A glutamine stood at the centre of this site on PSF1, a probable subunit of the GINS DNA replication complex in Dictyostelium discoideum. Both chains of the starting antibody Fv converged on it. Structures and outcomes here were all computed, so every shift in binding was a prediction rather than a measurement.

Target: MFTKTAIELIKELRGTDSIPHYNDTSIKATIDEMIALYEDLIKTITEHKEQKKEPFYLQHAITFHNSINRDKRCILAYLNERLNRIKEYRWSSGQSLLPDQLKERLSQNEIQFFSEYDKILTEYNSKVGLDLTIDPQPPKELYIEVRVIKELGEVVLNSGCTVNLNLNTTHFLKRSDITNLVKNGSLEHII

Starting design: VH: QVQLVQSGAEVKKPGASVKVSCKAFGYTFTGYYLHWVRQAPGQGLEWVGWIYPKSGGTKYAQKFQGRVTMTRDTSISTAYMELSRLRSDDTAVYYCARLGDSYESSGFYFDYWGQGTMVTVSS VL: DIQMTQSPSSVSASVGDRVTIACRASQSISNYLNWYQQRPGKAPQLLIYAASSLQSGVPSRFSGSGSGTDFTLTINSLQPEDFATYYCQQYYSTPYTFGGGTKLEIK

Co-folded model of the target and the binder:
Amino acid sequence: MFTKTAIELIKELRGTDSIPHYNDTSIKATIDEMIALYEDLIKTITEHKEQKKEPFYLQHAITFHNSINRDKRCILAYLNERLNRIKEYRWSSGQSLLPDQLKERLSQNEIQFFSEYDKILTEYNSKVGLDLTIDPQPPKELYIEVRVIKELGEVVLNSGCTVNLNLNTTHFLKRSDITNLVKNGSLEHII
Amino acid sequence: QVQLVQSGAEVKKPGASVKVSCKAFGYTFTGYYLHWVRQAPGQGLEWVGWIYPKSGGTKYAQKFQGRVTMTRDTSISTAYMELSRLRSDDTAVYYCARLGDSYESSGFYFDYWGQGTMVTVSS
Amino acid sequence: DIQMTQSPSSVSASVGDRVTIACRASQSISNYLNWYQQRPGKAPQLLIYAASSLQSGVPSRFSGSGSGTDFTLTINSLQPEDFATYYCQQYYSTPYTFGGGTKLEIK
């Protein structure tokens, strides 16, 4: 079954209020799956172009394509949610230093991201003459799992990201980006 | 409800090894770091190390490096701490403790503790 | 290693008294400090995290303050259940270290 490892990445985040250890193994496994699916997709298209077996080859190609896209979106959602939790940590702690327990959980790129985020925030606070993290309650960003109830196709979210909201597909999306779509019945929150 | 249940008291001679177990209930075992902390009779608390049950990764205080091994069996939600080449100053109550945290609270703390396992090393 | 020095080592006090316990780190640990309460024969229980944040379910008579190297735990209006040993603990850097403890005894 395709995309199972990618879905487990999202479940890992959903199951905790913490920043879990960076799951490098599952990310690599998901990328390897995407590469294998891409190779199968290209093979299917190339071999079938000459023969015109439209019903079966189209079903295989669509399956590979949708699976690749689902894997990609799961990885991007996983990484983006982790970055949002790192930003929230900086706000809630008010501290420029990471404790060892958190450092152990982050990738090198995530540690670098924290450093750059801290630099920007500290520089801004210095020029304004305030510490914006004195009240350490930045806006909360929550991701929810949704199922597409009405075909929406390609949608540009408030964050600037583009997602394909095809009928009966599931997605892990920021609540603030999709609140209106859930309220109007286009998306269903999966509990 | 979250609970950590440890194995029973042990009496050992110097030079022996002891293996203490810690069985987790009421939460996703692989989702939290599990720490070991010891307390000699009449004395304070001393951190031994941690294990992350999902990966099996560990970190030990330098004092115990080379003598302690932390393992787990995720199928039964159980962590183990084995301490070898026991000395009389290893006599202590050994606790397992779950590391609680939330990115919203920014805290890292031991929110649930086992009942403790007394290990007595005497000649 | 970061050494945590706790004072006093013991305190005698009466129900209703105010007690202050000090904890000093050998280097700056920002606000990465916890306070635990341990009753005889029991495992420690968290009171305060991040130097001053009160854990859920902990009575408001407990408060913590400080940052950097100097921290305090204050207990206002002592109750009979508060007679226990108190430990500070830094979580900035491994090995995580505890203060030597402060035993709070009834007068």

Numbering runs sequentially along each chain. Antibody residues are marked VH or VL; unmarked ones, like that glutamine, Gln101, belong to the target.

The first mutant combined VH p.Ser106Gln, beside Tyr89 and Ser93, with VL p.Ser30Val, at a hydrogen bond to Gln95, and VL p.Tyr92Phe, against Leu97. It was predicted to be neutral, and the start remained the working design. Glutamine bonded to the Ser92 backbone while valine gave up the Gln95 bond, perhaps an even trade.

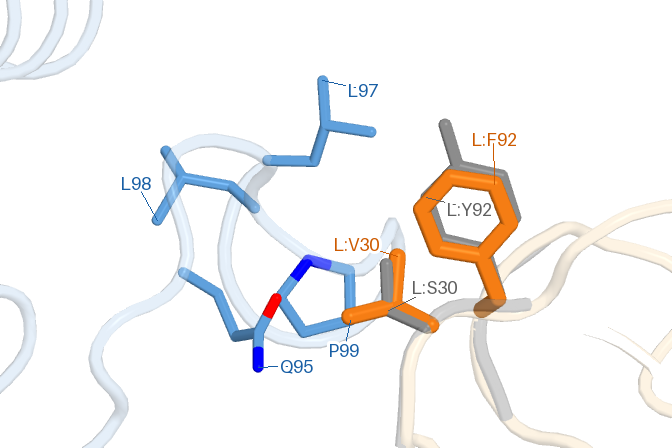
VL p.Tyr92Phe and p.Ser30Val near Gln95 and Leu97, with old side chains gray, new ones orange and target residues blue. Throughout, dashed lines are the polar contacts of just the one model drawn; the text goes by what most predictions agree on, which may be fewer bonds.

VH p.Tyr33Ser, VH p.Tyr52Lys and VL p.Tyr92Asn replaced rings resting on Gln101 and Arg105, on His21, and on Leu97, respectively. Predicted affinity decreased sharply. The complex could not be modelled reliably, possibly because so much aromatic surface was gone.

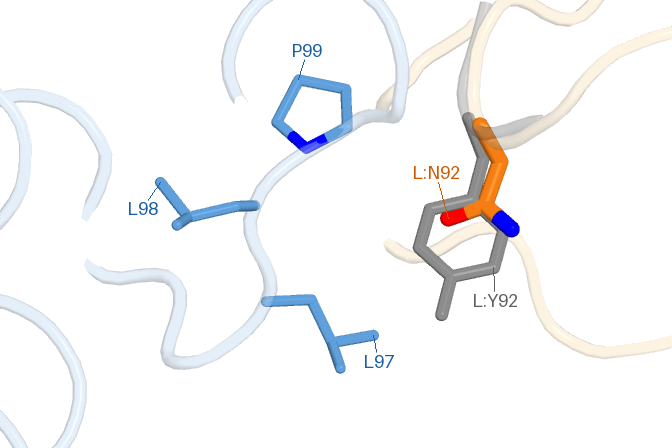
VL p.Tyr92Asn beside Leu97, Leu98 and Pro99.

VH p.Glu104Arg reversed a charge that grazed Ser92, while VH p.Leu34Met and VL p.Ser28Asp altered residues without lasting target contacts. Predicted affinity increased, and this became the working design. Arginine formed salt bridges with Asp17 and Glu88, a plausible explanation, though it was never tested alone.

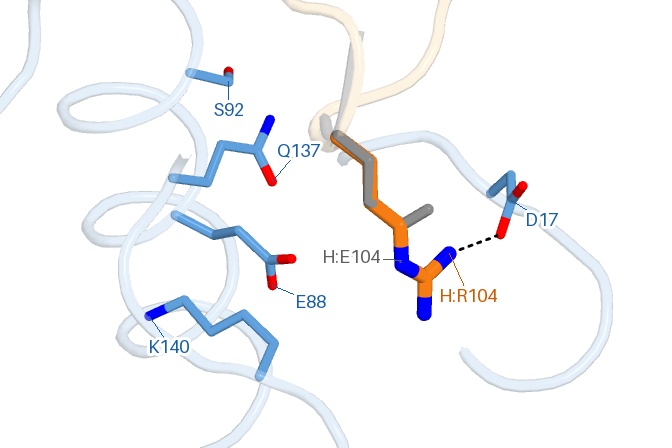
VH p.Glu104Arg with Asp17, Glu88 and Ser92.

Next, VH p.Lys54Asn removed a salt bridge to Glu12, VL p.Asp28Ser restored a noncontacting serine, and VL p.Ser30Thr altered the Gln95 hydrogen-bond partner. The set was expected to help and was kept. Threonine lay against Gln95 and asparagine found no partner, so the contacts left the gain unexplained.

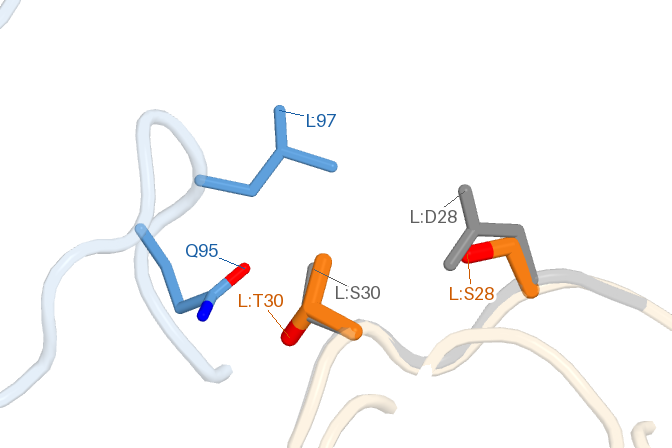
VL p.Ser30Thr and p.Asp28Ser with Gln95 and Leu97.

VL p.Tyr32Trp replaced a ring hydrogen-bonded to Tyr89 and the Leu97 backbone, alongside VL p.Thr30Ser at Gln95. The pair was predicted to be deleterious. Serine regained its bond, and tryptophan covered Gln95 and Leu97 through Pro99 but made neither of tyrosine's bonds. Bulk was apparently no substitute for the hydroxyl.

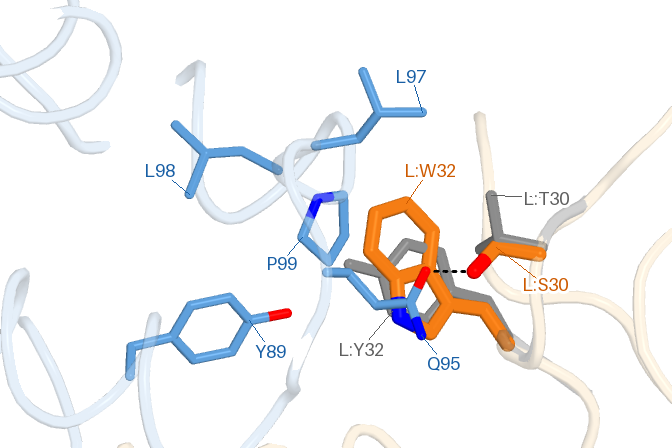
VL p.Tyr32Trp and p.Thr30Ser near Tyr89, Gln95 and Leu97.

VH Ser102 hydrogen-bonded to both the backbone and side chain of Asp17. With VH p.Ser102Thr and VL p.Thr30Ser, predicted affinity fell. Threonine kept only the backbone bond, and VH Arg104 lost its bridge to Glu88, suggesting that the added methyl disturbed the loop.

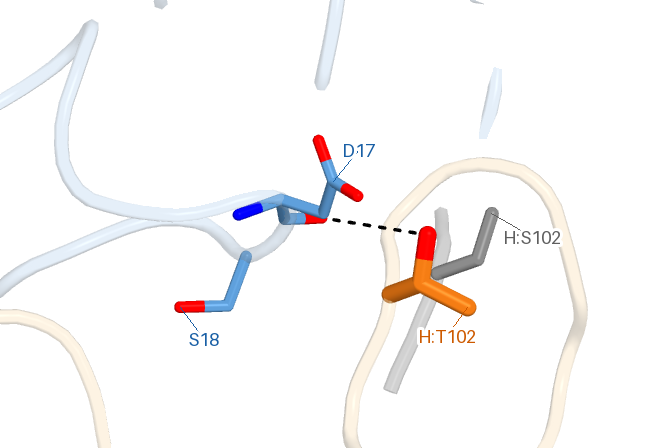
VH p.Ser102Thr beside Asp17 and Ser18.

VH p.Phe108Met, also paired with VL p.Thr30Ser, replaced a ring nestled among Tyr89, Pro99, Gln101 and Leu102. This was expected to hurt slightly. Methionine only skimmed the patch, which probably suited a broad, rigid ring better.

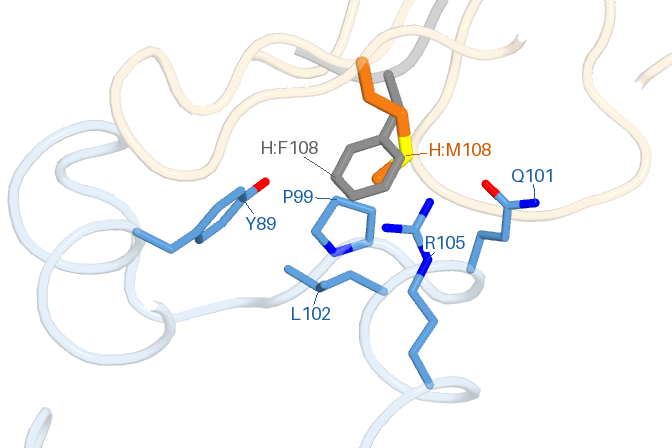
VH p.Phe108Met among Tyr89, Pro99, Gln101 and Leu102.

VH p.Ser102His revisited the serine bonded to Asp17, again with VL p.Thr30Ser. Predicted affinity decreased. Histidine touched Asp17 without either hydrogen bond, and the Glu88 bridge disappeared again, consistent with little room for a larger residue.

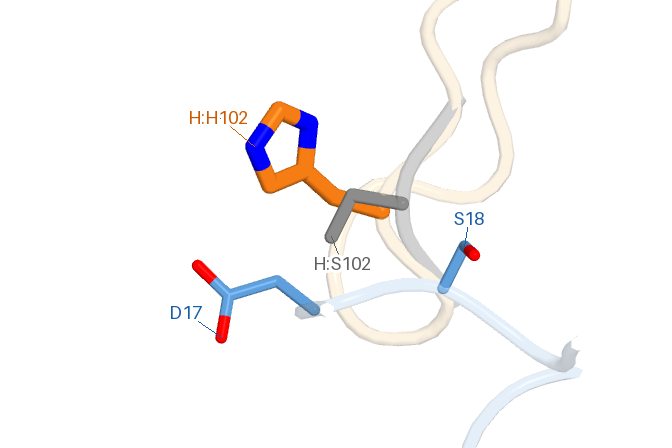
VH p.Ser102His beside Asp17 and Ser18.

VL p.Thr30Asp, alone, put a charge on the residue lying against Gln95. It was predicted to be deleterious. Aspartate kept that contact, but others to His21, Asp100 and Gln101 were lost, perhaps through a shift in the pose.

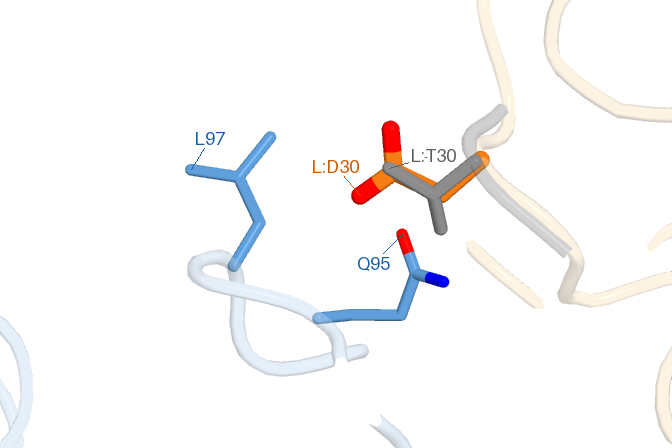
VL p.Thr30Asp near Gln95 and Leu97.

Another single change, VL p.Thr94Tyr, replaced a threonine that held Asp100 through both backbone and side chain. Predicted affinity increased slightly, and the tyrosine was carried forward. It retained the backbone bond, leaned on Asp100 and Glu104, and hydrogen-bonded to Gln101. Its longer reach seemingly outweighed the lost bond.

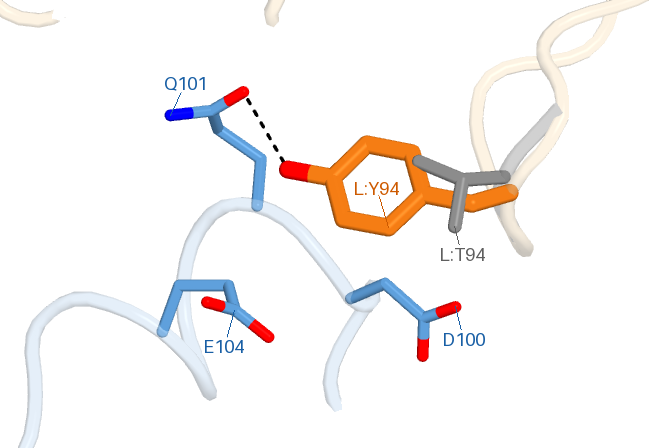
VL p.Thr94Tyr with Asp100, Gln101 and Glu104.

VL p.Ser53Phe enlarged a residue with no regular target contact, while VL p.Thr30Ser and p.Tyr94Thr restored the original partners of Gln95 and Asp100. The combination was expected to hurt. Phenylalanine reached Cys161, Val163 and Leu173, outside the main site, but apparently could not offset the reversions.

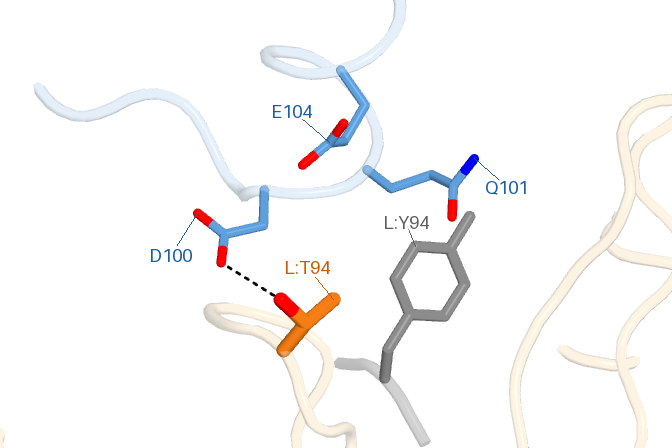
VL p.Tyr94Thr with Asp100, Gln101 and Glu104.

The same reversions accompanied VH p.Leu99Glu, at a leucine touching Gln101. Predicted affinity dropped steeply. Glutamate formed a salt bridge with Arg105 while VH Asp101 lost its own, so the new acid may have merely competed with an existing one.

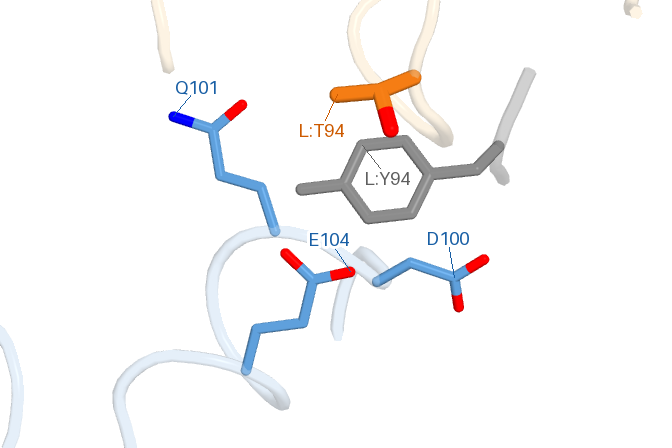
VL p.Tyr94Thr near Asp100, Gln101 and Glu104.

VH p.Tyr33Leu removed the ring on Gln101 and Arg105, and VH p.Ser102Asn replaced the serine holding Asp17. Together they were predicted to be deleterious. Leucine scarcely reached Gln101 and asparagine made no lasting contact; either loss could have been responsible.

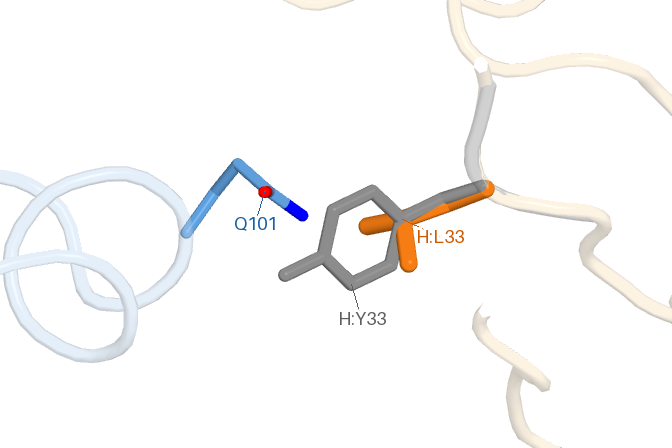
VH p.Tyr33Leu beside Gln101.

VH p.Tyr52His changed a ring that by now only brushed His21, together with VL p.Thr30Ser and p.Tyr94Thr. This mutant was expected to hurt badly. No dependable pose emerged to explain why.

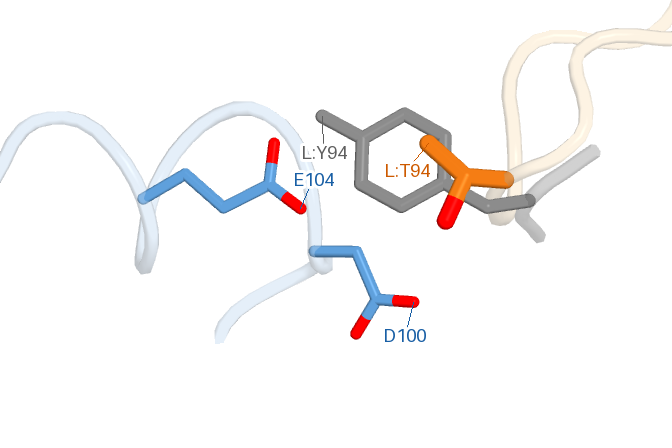
VL p.Tyr94Thr with Asp100 and Glu104.

Then came VH p.Leu99Gln against Gln101, VH p.Ser105Asn at the fringe of Ser92, and VL p.Thr30Gly against Gln95. A slight increase in predicted affinity brought all three into the working design. Glutamine hydrogen-bonded to Gln101, while the other two made only glancing contact. A neutral amide may have suited this spot better than the earlier acid.

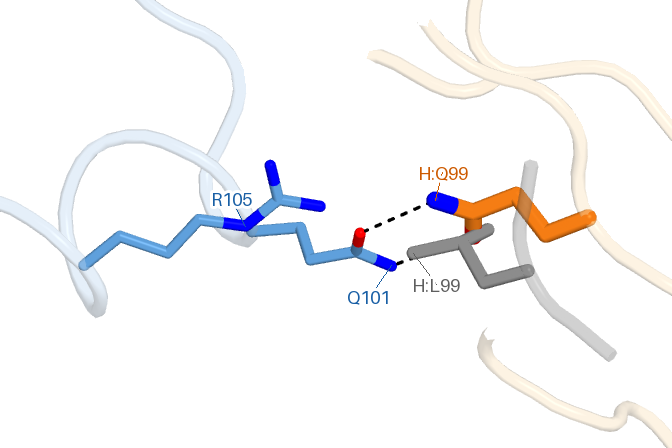
VH p.Leu99Gln with Gln101 and Arg105.

VL p.Tyr32Phe removed the hydroxyl bonded to the Leu97 backbone, and VL p.Gly30Asn added a side chain where glycine grazed Gln95. Predicted affinity decreased. Asparagine settled against Gln95 and the ring kept most of its neighbours but lost Leu97, again suggesting that the hydroxyl mattered.

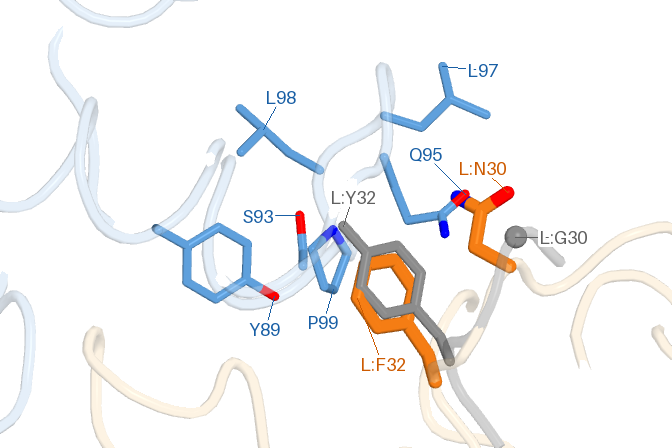
VL p.Tyr32Phe and p.Gly30Asn near Ser93, Gln95, Leu97 and Pro99.

VH p.Gln99Leu, VL p.Gly30Ser and VL p.Tyr94Thr put the starting residues back opposite Gln101, Gln95 and Asp100. The return was expected to hurt. Their original contacts reappeared, but the glutamine's bond to Gln101 went, as did the hold of VL Tyr94 and VH Lys59 on Glu104, probably the greater loss.

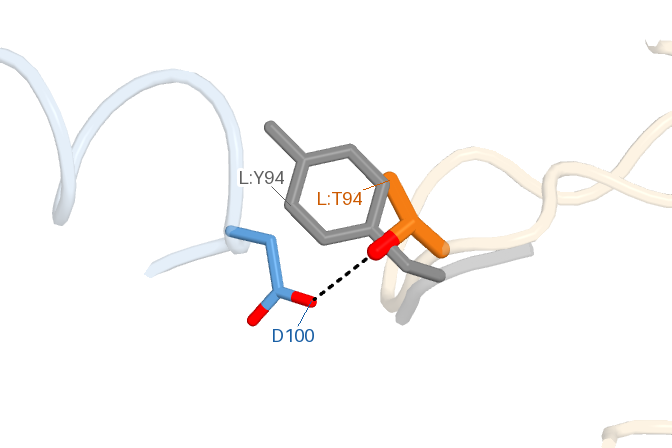
VL p.Tyr94Thr beside Asp100.

VH p.Tyr103Lys replaced a ring lodged among Asp17, Ser18, Ile19, Arg85 and Glu88, joined by VH p.Tyr33His over Gln101 and Arg105 and VL p.Gly30Asn near Gln95. The mutant was predicted to be strongly deleterious. Lysine hardly met Asp17, and histidine lost Arg105. Even with acids nearby, a positive charge seemed unable to replace the ring's fit.

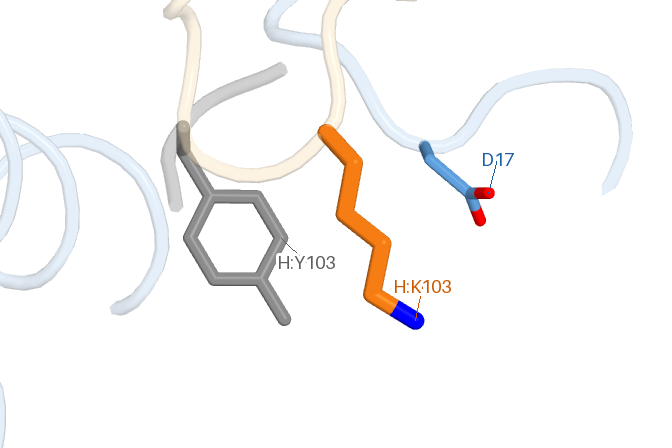
VH p.Tyr103Lys beside Asp17.

VH p.Ser106Ala trimmed a serine against Tyr89 and Ser93, VH p.Gly100Val altered a noncontacting position, and VL p.Tyr96Trp replaced a hydrogen-bond partner of Gln101. The trio was predicted to be slightly beneficial and was kept. Alanine also touched Ser92, and VL Tyr32 regained its Tyr89 bond, although tryptophan only brushed Gln101. Closer packing or a stiffer loop might have contributed.

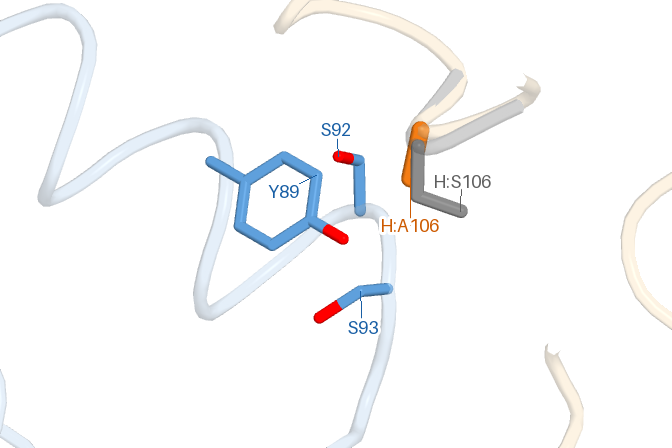
VH p.Ser106Ala with Tyr89, Ser92 and Ser93.

That mutant was the best overall, with predicted affinity far above the start. It carried VH p.Leu34Met, p.Lys54Asn, p.Leu99Gln, p.Gly100Val, p.Glu104Arg, p.Ser105Asn and p.Ser106Ala, plus VL p.Ser30Gly, p.Thr94Tyr and p.Tyr96Trp.

Final design: VH: QVQLVQSGAEVKKPGASVKVSCKAFGYTFTGYYMHWVRQAPGQGLEWVGWIYPNSGGTKYAQKFQGRVTMTRDTSISTAYMELSRLRSDDTAVYYCARQVDSYRNAGFYFDYWGQGTMVTVSS VL: DIQMTQSPSSVSASVGDRVTIACRASQSIGNYLNWYQQRPGKAPQLLIYAASSLQSGVPSRFSGSGSGTDFTLTINSLQPEDFATYYCQQYYSYPWTFGGGTKLEIK

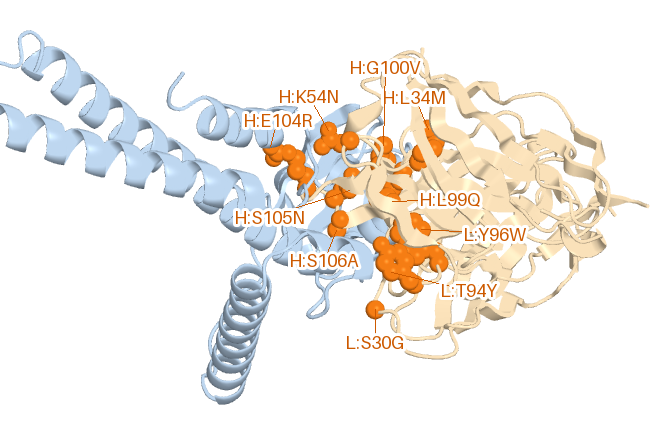
The final complex, with the target pale blue, the antibody pale orange and side chains differing from the start as orange spheres.

The predictions favored an interface built on aromatic rings: VH Tyr103 between the Asp17 loop and the Glu88 helix, VH Tyr33 and VH Phe108 around Gln101, VL Tyr92 along Leu97 to Pro99, VL Tyr94 across Asp100 and Glu104, and VL Tyr32 with its hydroxyl on the Leu97 backbone. Around these they favored complementary charges, with VH Arg104 facing Glu88, VH Lys59 facing Glu104 and VH Asp101 facing Arg105, plus a neutral amide at VH 99 and small residues at VH 102 and VH 106.

They disfavored mutants that stripped out those rings, enlarged VH Ser102, or placed an acid at VH 99 or VL 30. Only VL p.Thr94Tyr and VL p.Thr30Asp were tested alone, so the other preferences remained inferences from grouped changes and modelled contacts.